# Tuning an antibody Fv against a Nif11 domain-containing protein

The target is a Nif11 domain-containing protein from Planctomycetaceae: MSNGEAAAQEEMVQALYAFGAEKMRDGASSQQVQAALMEEGVDQETSEMIVSQLSEARDSQQKEAAQKNMMFGALWCIGGMERG

The starting Fv, with its heavy chain (HC) and light chain (LC) each numbered sequentially: VH: EVQLQESGPSLVKPSQTLSLTCSVTGDSSFIGRQSWIRKFPGNKLEYMGYIWFGGQINYHPSLKSRISITRDTSKNQYYLQLNSVTTEDTATYYCARSISEYWGQGTSVTVSS VL: DIVLTQSPATLSVTPGDSVSLSCRASQSVNIALHWYQQKSHESPRLLIKYADLRESGIPSRFSGSGSGTDFTLSINSVETEDFGMYFCQQSSNGVATFGGGTKLEIK

Folding the sequences together gives this model.
Amino acid sequence: MSNGEAAAQEEMVQALYAFGAEKMRDGASSQQVQAALMEEGVDQETSEMIVSQLSEARDSQQKEAAQKNMMFGALWCIGGMERG
Amino acid sequence: EVQLQESGPSLVKPSQTLSLTCSVTGDSSFIGRQSWIRKFPGNKLEYMGYIWFGGQINYHPSLKSRISITRDTSKNQYYLQLNSVTTEDTATYYCARSISEYWGQGTSVTVSS
Amino acid sequence: DIVLTQSPATLSVTPGDSVSLSCRASQSVNIALHWYQQKSHESPRLLIKYADLRESGIPSRFSGSGSGTDFTLSINSVETEDFGMYFCQQSSNGVATFGGGTKLEIK
């Protein structure tokens, strides 16, 4: 995998997390954020994972650790989204 | 402040291609869908399709064979092409960000011989 | 396509009245149902997103409720600036669709 491809996929994953976080800041419930992610083409399981990690990161001082774990997991799920 | 503005011809002949541009200003970053929507005479709205920030595109099934939505991110512009137009394509065309308050003013397009 | 049926087609009221506008979907849209207002010669204005989340800057007299197939937009104490068209829009499956609209007009 080239450095350019890894960087592009990481940028896409970061965009999806930023999208979800923005919706939460605007007052959207977890269910509402999940719906918004699925409209962007993210599957249900991945959307639930992203929302769960964003909620945990917001509620705790483990923000960086949760973000790192979510980025790793989301990279695997985003790859599936590209195939689907 | 984000602003969207549609531009293009107001009159197109049947069987030709309608081409419209949406110019976006005031946006330093955008995550979401950039959409085209039209309003027919009689106040009926139709969501035509969108292009997502990451490049994913989706079209209304009834238009899929003749619609194209593209973008130029360096110019922050989004484009609509609708091929083989008929008088039934006469409408006001809007560019908008999906599920948001950001809509262009709309541009009226008449398809007539 | 998911068909959204709005009722009534026209609602005639006096300022100060409270009203409810209905949107029924032909199949479940879960909570992916949004409400727009459109006044003459203006672009649509988003009021409520995802069934009940009021958009920033929208007065609290507007509220939304529902899930699945039956949705309601409520306006408490209609003001003169509220007259115009109201559209529901779903975004749950494929490309979005709009309802046919309800015209809110002065009695």

Every structure and binding outcome here is a prediction from a modeled interface, not a measurement.

## 1. LC Tyr50Gly

LC Tyr50, in CDR-L2, lies against the target's Gln32, Ala35 and Ala36 and hydrogen-bonds to Gln32 and Glu39. Say we make it glycine: gain, loss, or no real change?

A predicted loss, with no reliable pose. Glycine probably leaves a gap where the ring covered the helix, and it has no hydroxyl to offer Glu39.

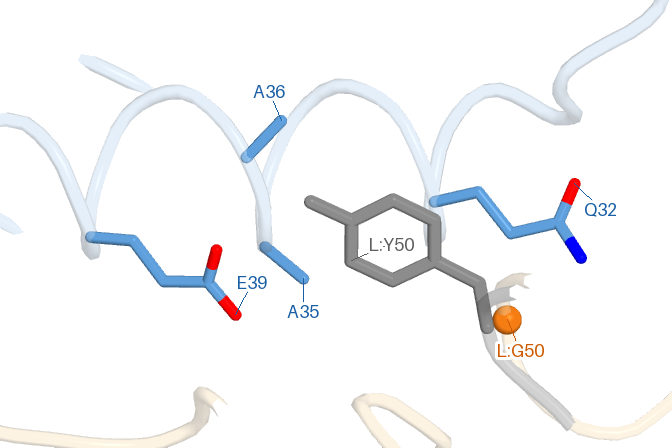
LC Tyr50Gly beside target Gln32, Ala35, Ala36 and Glu39, with the old side chain gray, the new one orange and target residues blue. Dashes in these pictures mark polar contacts in a single prediction; the text follows the consensus of the predictions, so the two can differ.

## 2. LC Ile31Thr

In CDR-L1, LC Ile31 rests on the target's Gln31, Gln32 and Ala35. Would threonine disrupt binding?

Yes, predicted binding weakens, and the pose becomes uncertain. Threonine keeps the branched shape but is smaller and more polar, so it likely covers this patch less well.

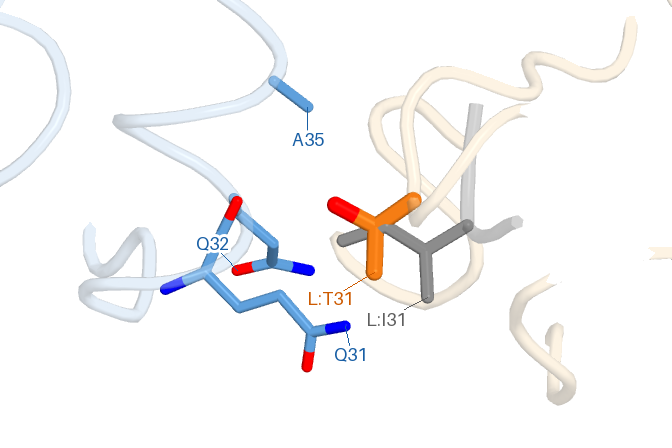
LC Ile31Thr with target Gln31, Gln32 and Ala35.

## 3. HC Arg33Glu

HC Arg33, in CDR-H1, presses against the target's Glu39 and hydrogen-bonds to its backbone. What's the verdict on glutamate here?

Unfavorable: binding is predicted to weaken, and no convincing pose emerges. A negative charge beside the target's Glu39 and Glu40 would plausibly be repelled.

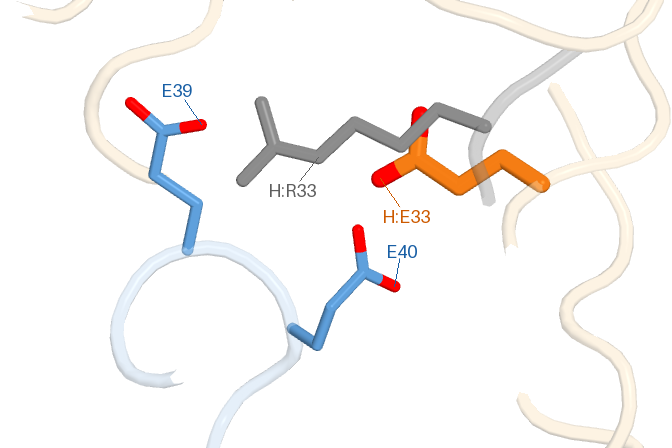
HC Arg33Glu with target Glu39 and Glu40.

## 4. LC Ile31Ser

Return to LC Ile31 and its contacts with the target's Gln31, Gln32 and Ala35. Does serine make the binder stick better?

No, modeled binding is worse, again without a dependable pose. Two small polar replacements now suggest that this spot needs nonpolar bulk.

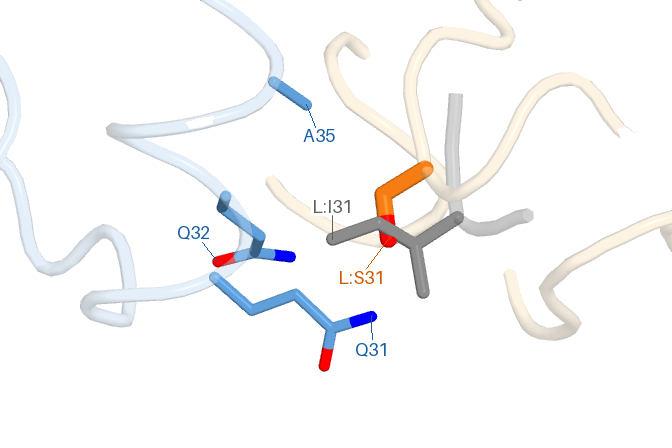
LC Ile31Ser with target Gln31, Gln32 and Ala35.

## 5. HC Gln56Ser

HC Gln56, in CDR-H2, makes no lasting contact with the target. How does a serine variant compare with the current lead, still the starting design?

It probably matches the lead in predicted binding. Serine makes no lasting contact either, so little seems to be at stake, and glutamine stays.

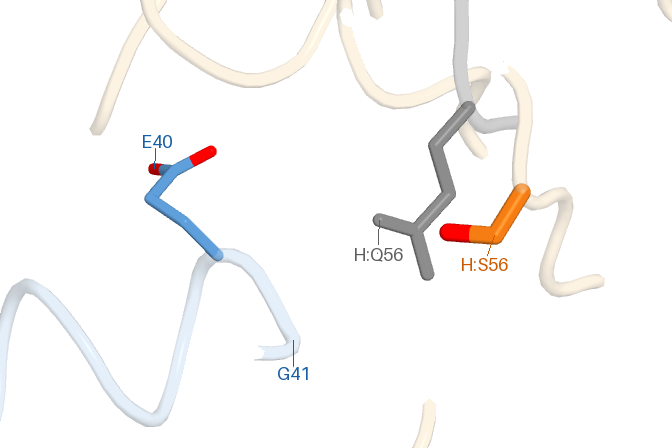
HC Gln56Ser with target Glu40 and Gly41.

## 6. HC Phe30Pro

HC Phe30 sits in CDR-H1 without consistently touching the target. True or false: proline here makes a weaker binder?

False: predicted binding becomes far stronger, and this is the new lead. HC Pro30 settles against the target's Ala15. HC Ile31 and HC Phe53 now reach target Glu40, while HC Trp52 trades its hydrogen bond to Glu40 for packing on Gly41. Proline restricts the backbone, so it may hold the loop in a shape that seats its neighbors better.

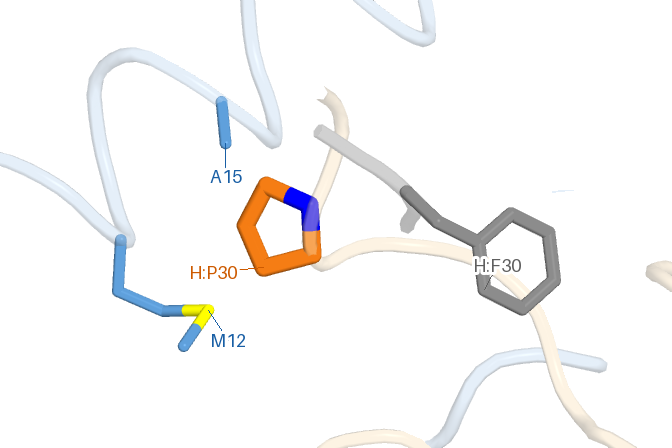
HC Phe30Pro with target Met12 and Ala15.

## 7. HC Pro30Thr, HC Gly32His, HC Gly54Gln and LC Asp52Phe

HC Pro30 touches the target's Ala15, HC Gly32 makes a backbone hydrogen bond with Glu40, HC Gly54 grazes Met81, and LC Asp52 hydrogen-bonds to Gln32. Say we make all four mutations: gain, loss, or no change?

A large predicted loss, with no trustworthy pose. Losing the proline's rigidity or the aspartate's hydrogen bond could contribute, but this trial cannot separate the causes.

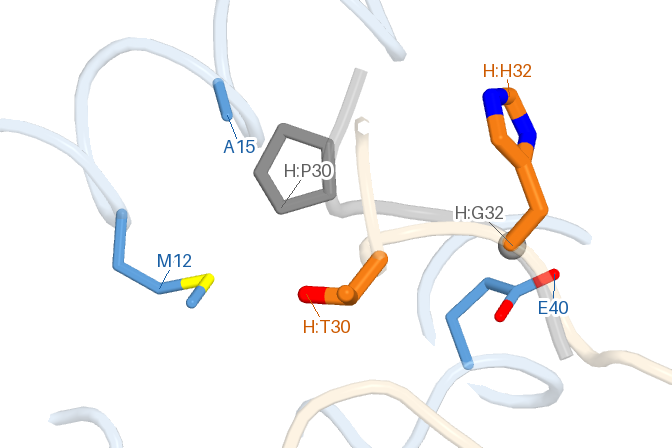
HC Pro30Thr and HC Gly32His with target Met12, Ala15 and Glu40.

## 8. HC Ile31Met, LC Ile31Asp, LC Ala32Arg and LC His34Asp

HC Ile31 nestles against the target's Ala15, Leu16, Phe19 and Glu40. LC Ile31 meets target Gln31 and Gln32, while LC Ala32 and LC His34 brush Glu39. Would these four mutations disrupt binding?

Yes, severely in the model, which cannot place the binder with confidence. Both packing isoleucines are gone and an aspartate arrives near target Glu39, any of which might be costly.

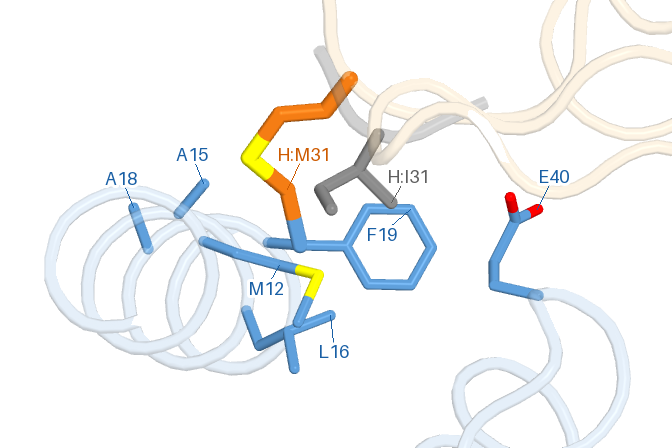
HC Ile31Met with target Ala15, Leu16, Phe19 and Glu40.

## 9. HC Ile31Trp

Here HC Ile31 changes alone, at its site among the target's Ala15, Leu16, Phe19 and Glu40. What's the verdict on tryptophan?

Unfavorable, with weaker predicted binding. Tryptophan keeps Ala15 and Leu16 but misses Phe19 and Glu40. HC Pro30 also leaves target Ala15, and HC Arg33 loses its backbone hydrogen bond with Glu40. The ring seems too bulky to fit without displacing the loop.

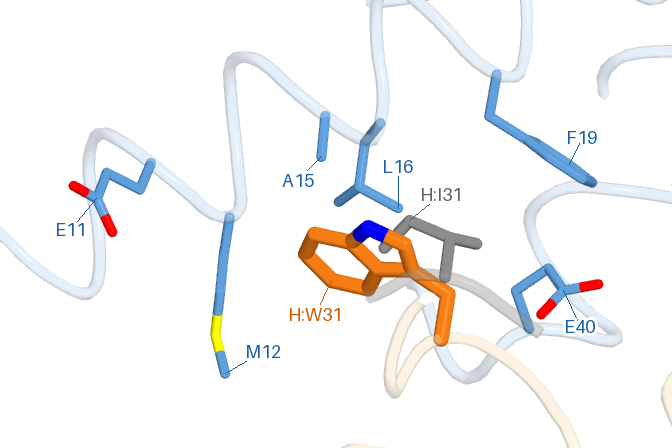
HC Ile31Trp with target Ala15, Leu16, Phe19 and Glu40.

## 10. HC Arg33His

In the current lead, HC Arg33 makes backbone-mediated hydrogen bonds with the target's Glu39 and Glu40. Does histidine improve the grip?

No, predicted binding stays roughly level, and arginine is kept. Histidine gives up Glu39 but retains the backbone bond with Glu40 and adds another hydrogen bond to it. LC Leu53 slips off target Gly27. A hydrogen-bond donor appears sufficient here, even without a full positive charge.

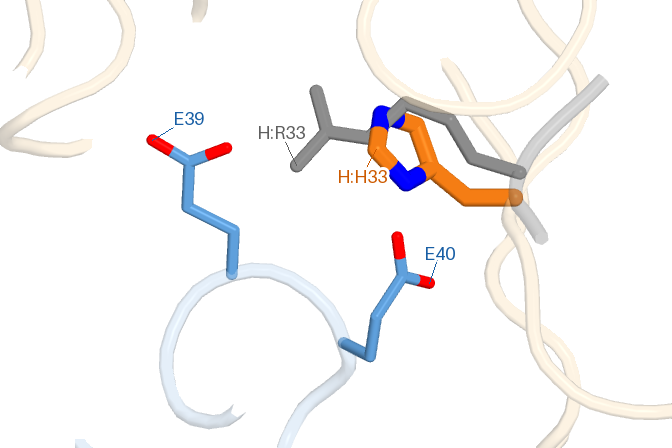
HC Arg33His with target Glu39 and Glu40.

## 11. HC Gln56Leu

HC Gln56 now just skims the target's Gly80. How does leucine compare with the current lead?

It probably underperforms in predicted binding. Leucine finds no stable partner. HC Trp52 gains a hydrogen bond to target Glu40 and LC Ile31 touches Ala35, but HC Arg33 loses its backbone bond with Glu40. These mixed changes do not clearly explain the decline.

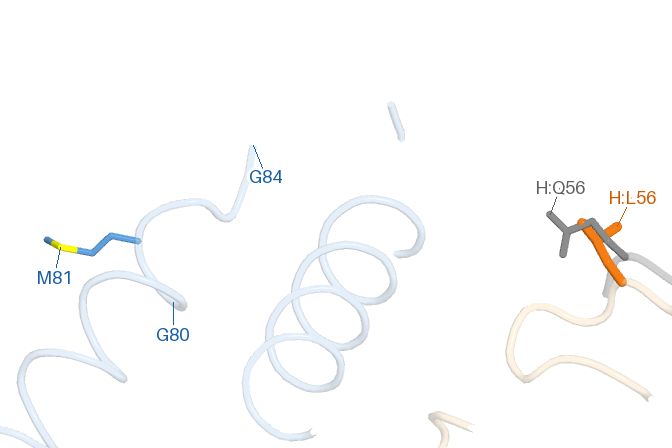
HC Gln56Leu with target Gly80, Met81 and Gly84.

## 12. LC Ala32Val

LC Ala32, in CDR-L1, scarcely reaches the target's Glu39. True or false: valine weakens binding?

False: predicted binding strengthens, and valine joins the lead. It packs against Glu39, as HC Ile99 now does, and LC His34 gains a hydrogen bond to that same glutamate, though LC Leu53 loses target Gly27. The extra methyl groups probably fill space along the glutamate's stalk and steady it for its polar partners.

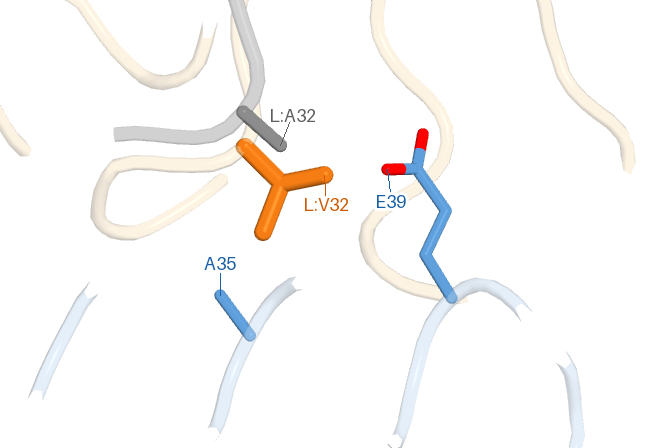
LC Ala32Val with target Ala35 and Glu39.

## 13. HC Ile31Leu, HC Arg33Asn, HC Ser98Pro and LC Leu53Lys

HC Ile31 contacts the target's Ala15, Leu16, Phe19 and Glu40. HC Arg33 bonds with Glu39 and Glu40, including a salt bridge to Glu39. HC Ser98 grazes Glu40, and LC Leu53 lies on target Ala28 and Gln32. Say we introduce all four mutations: what happens to binding?

It is predicted to fall sharply, leaving no credible pose. Several packing and polar contacts are altered at once, so no single mutation can be blamed.

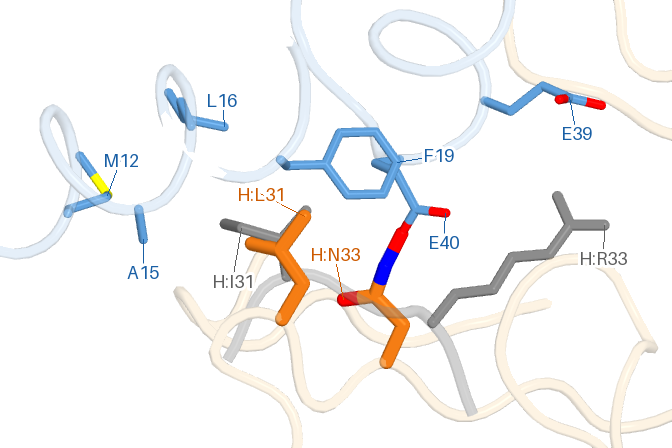
HC Ile31Leu and HC Arg33Asn with target Ala15, Leu16, Phe19, Glu39 and Glu40.

## 14. LC Leu53Asp

LC Leu53, in CDR-L2, covers the target's Ala28 and Gln32. Would aspartate disrupt binding?

Yes, the predicted loss is large. Aspartate hydrogen-bonds to Gln32, but the packing disappears and the pose shifts. HC Trp52 moves from target Glu39 and Gly41 to Met12 and Leu16, HC Phe53 meets Ala15, and HC Ile31 leaves Leu16. A new hydrogen bond apparently cannot replace the nonpolar contact, and the target's nearby Asp26 may repel the added charge.

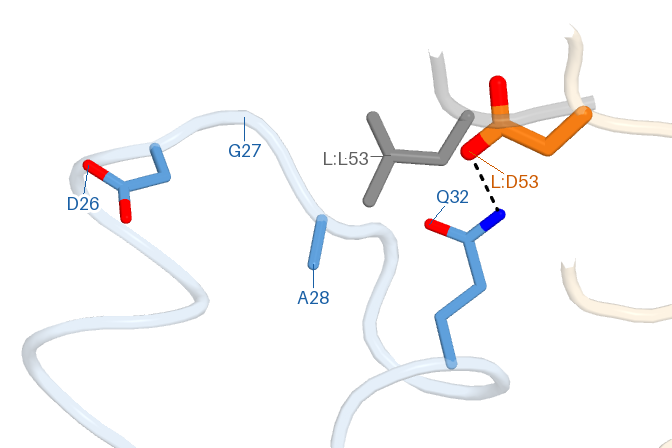
LC Leu53Asp with target Asp26, Gly27, Ala28 and Gln32.

## 15. HC Pro30Gln, HC Ile31Thr, HC Ile99Pro and LC Ile31Met

HC Pro30 and HC Ile31 share the target's Ala15, the latter also reaching Leu16, Phe19 and Glu40. HC Ile99 leans on Glu39, and LC Ile31 on target Gln31, Gln32 and Ala35. What's the verdict on this set?

Unfavorable: modeled binding weakens. HC Gln30 has no steady contact, HC Thr31 only brushes Ala15, HC Pro99 only brushes Lys23 and Glu40, and LC Met31 misses Ala35. HC Arg33 gains a salt bridge to Glu40, but HC Trp52 and LC Asn30 lose hydrogen bonds. Thinner packing overall is the likely cost.

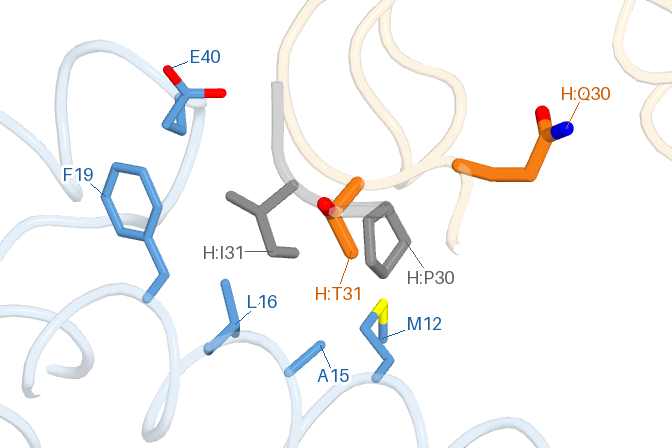
HC Ile31Thr and HC Pro30Gln with target Ala15, Leu16, Phe19 and Glu40.

## 16. HC Gly32Asn, HC Phe53Tyr, LC Asn30Ser and LC Val32Asn

HC Gly32 grazes the target's Glu40, and HC Phe53 sits against Met12, Leu16 and Val42. LC Asn30 hydrogen-bonds to target Gln31, while LC Val32 flanks Glu39. Do these mutations make the binder stick better?

No, predicted binding is worse. HC Tyr53 keeps only Met12, and the other three new residues make merely glancing contacts. HC Arg33, HC Trp52 and LC His34 also lose hydrogen bonds around the target's two glutamates. Polar groups may suit these packing sites poorly, though no mutation is isolated.

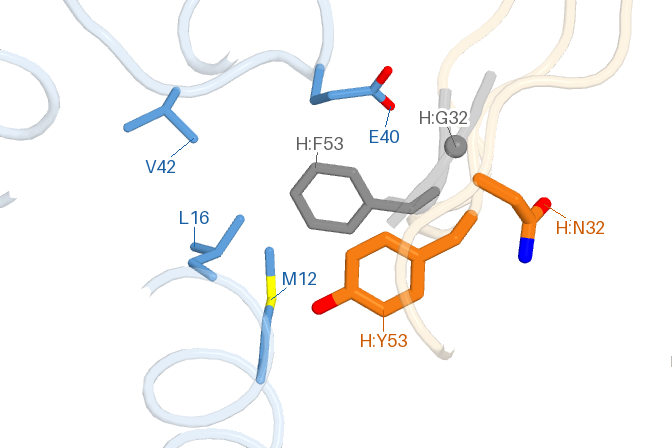
HC Phe53Tyr and HC Gly32Asn with target Met12, Leu16, Glu40 and Val42.

## 17. HC Ser29Asn, HC Gly32Leu, HC Ser98Gly and HC Ile99Ala

HC Ser29 has no regular partner, HC Gly32 and HC Ser98 skim the target's Glu40, and HC Ile99 rests on Glu39. How does this variant compare with the current lead?

It probably outperforms it in predicted binding, and becomes the lead. HC Asn29 touches target Ala15 and hydrogen-bonds to its backbone, HC Leu32 reaches Phe19, and HC Ala99 makes a backbone hydrogen bond with Glu40, which HC Gly98 still only skims. HC Pro30 picks up Met12 as HC Phe53 releases it.

The broader hold on the helix likely outweighs two drawbacks: LC Ser91 stops packing on Glu39, and HC Glu101 nears the like-charged Glu40. Credit belongs to the set as a whole.

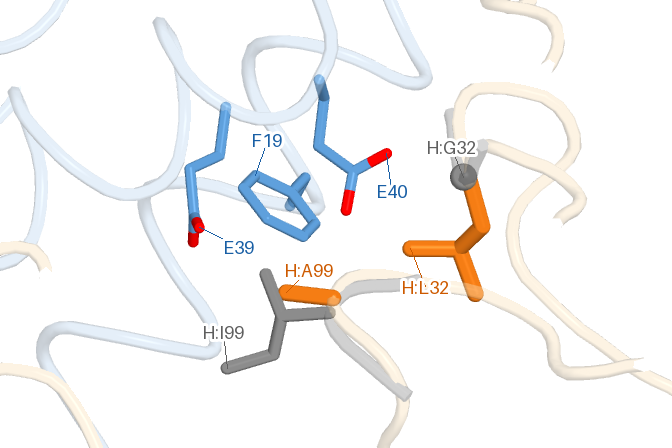
HC Ile99Ala and HC Gly32Leu with target Phe19, Glu39 and Glu40.

## 18. HC Arg33Lys, HC Phe53Met, HC Gly98Asp and HC Ala99Ser

HC Arg33 hydrogen-bonds with the target's Glu39 and Glu40, and HC Phe53 packs against Leu16 and Glu40. HC Gly98 brushes Glu40, with which HC Ala99 makes a backbone bond. True or false: these mutations weaken binding?

True, according to the prediction. HC Lys33 preserves the bonds and HC Ser99 adds another to Glu40, but HC Met53 holds only Leu16. HC Asp98 forms a salt bridge with target Lys23 while sitting close to Glu40. That repulsion, plus lost packing at HC Asn29, HC Pro30 and HC Ile31, may outweigh the gains.

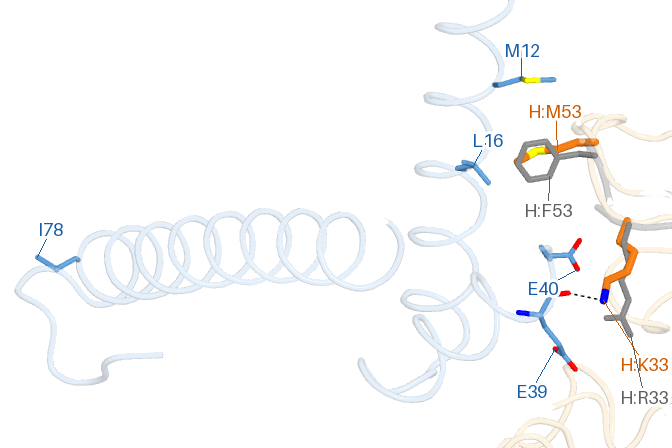
HC Arg33Lys and HC Phe53Met with target Leu16, Glu39 and Glu40.

## What this target wants

The best design comes from trial 17, with a confidently modeled interface and far stronger predicted binding than the start. It carries HC Ser29Asn, HC Phe30Pro, HC Gly32Leu, HC Ser98Gly, HC Ile99Ala and LC Ala32Val.

Its sequence is: VH: EVQLQESGPSLVKPSQTLSLTCSVTGDSNPILRQSWIRKFPGNKLEYMGYIWFGGQINYHPSLKSRISITRDTSKNQYYLQLNSVTTEDTATYYCARGASEYWGQGTSVTVSS VL: DIVLTQSPATLSVTPGDSVSLSCRASQSVNIVLHWYQQKSHESPRLLIKYADLRESGIPSRFSGSGSGTDFTLSINSVETEDFGMYFCQQSSNGVATFGGGTKLEIK

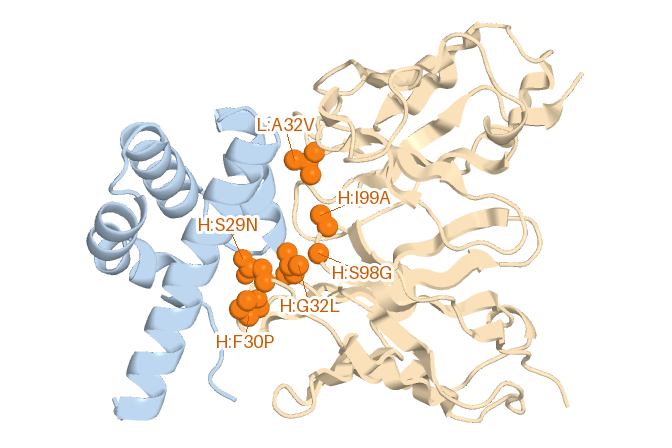
The final complex, with the target pale blue, the binder pale orange and side chains that differ from the start as orange spheres.

On the target's Met12, Ala15, Leu16 and Phe19, the predictions favor snug nonpolar packing: proline at HC 30 and isoleucine at HC 31. HC Asn29, HC Leu32 and HC Phe53 extend that coverage, although none was tested alone.

Around target Glu39 and Glu40, they favor hydrogen-bond donors supported by packing. Arginine or histidine serves at HC 33, alongside HC Trp52, LC His34, LC Tyr50 and LC Ser91, with valine at LC 32 filling space. From target Ala28 to Ala36, they favor keeping LC Tyr50's ring and the nonpolar bulk of LC Ile31 and LC Leu53.

The predictions disfavor acids at HC 33 or LC 53, small polar residues at LC 31, glycine at LC 50, tryptophan at HC 31 and leucine at HC 56. In these models, an added hydrogen bond or salt bridge does not rescue a variant that gives up important packing.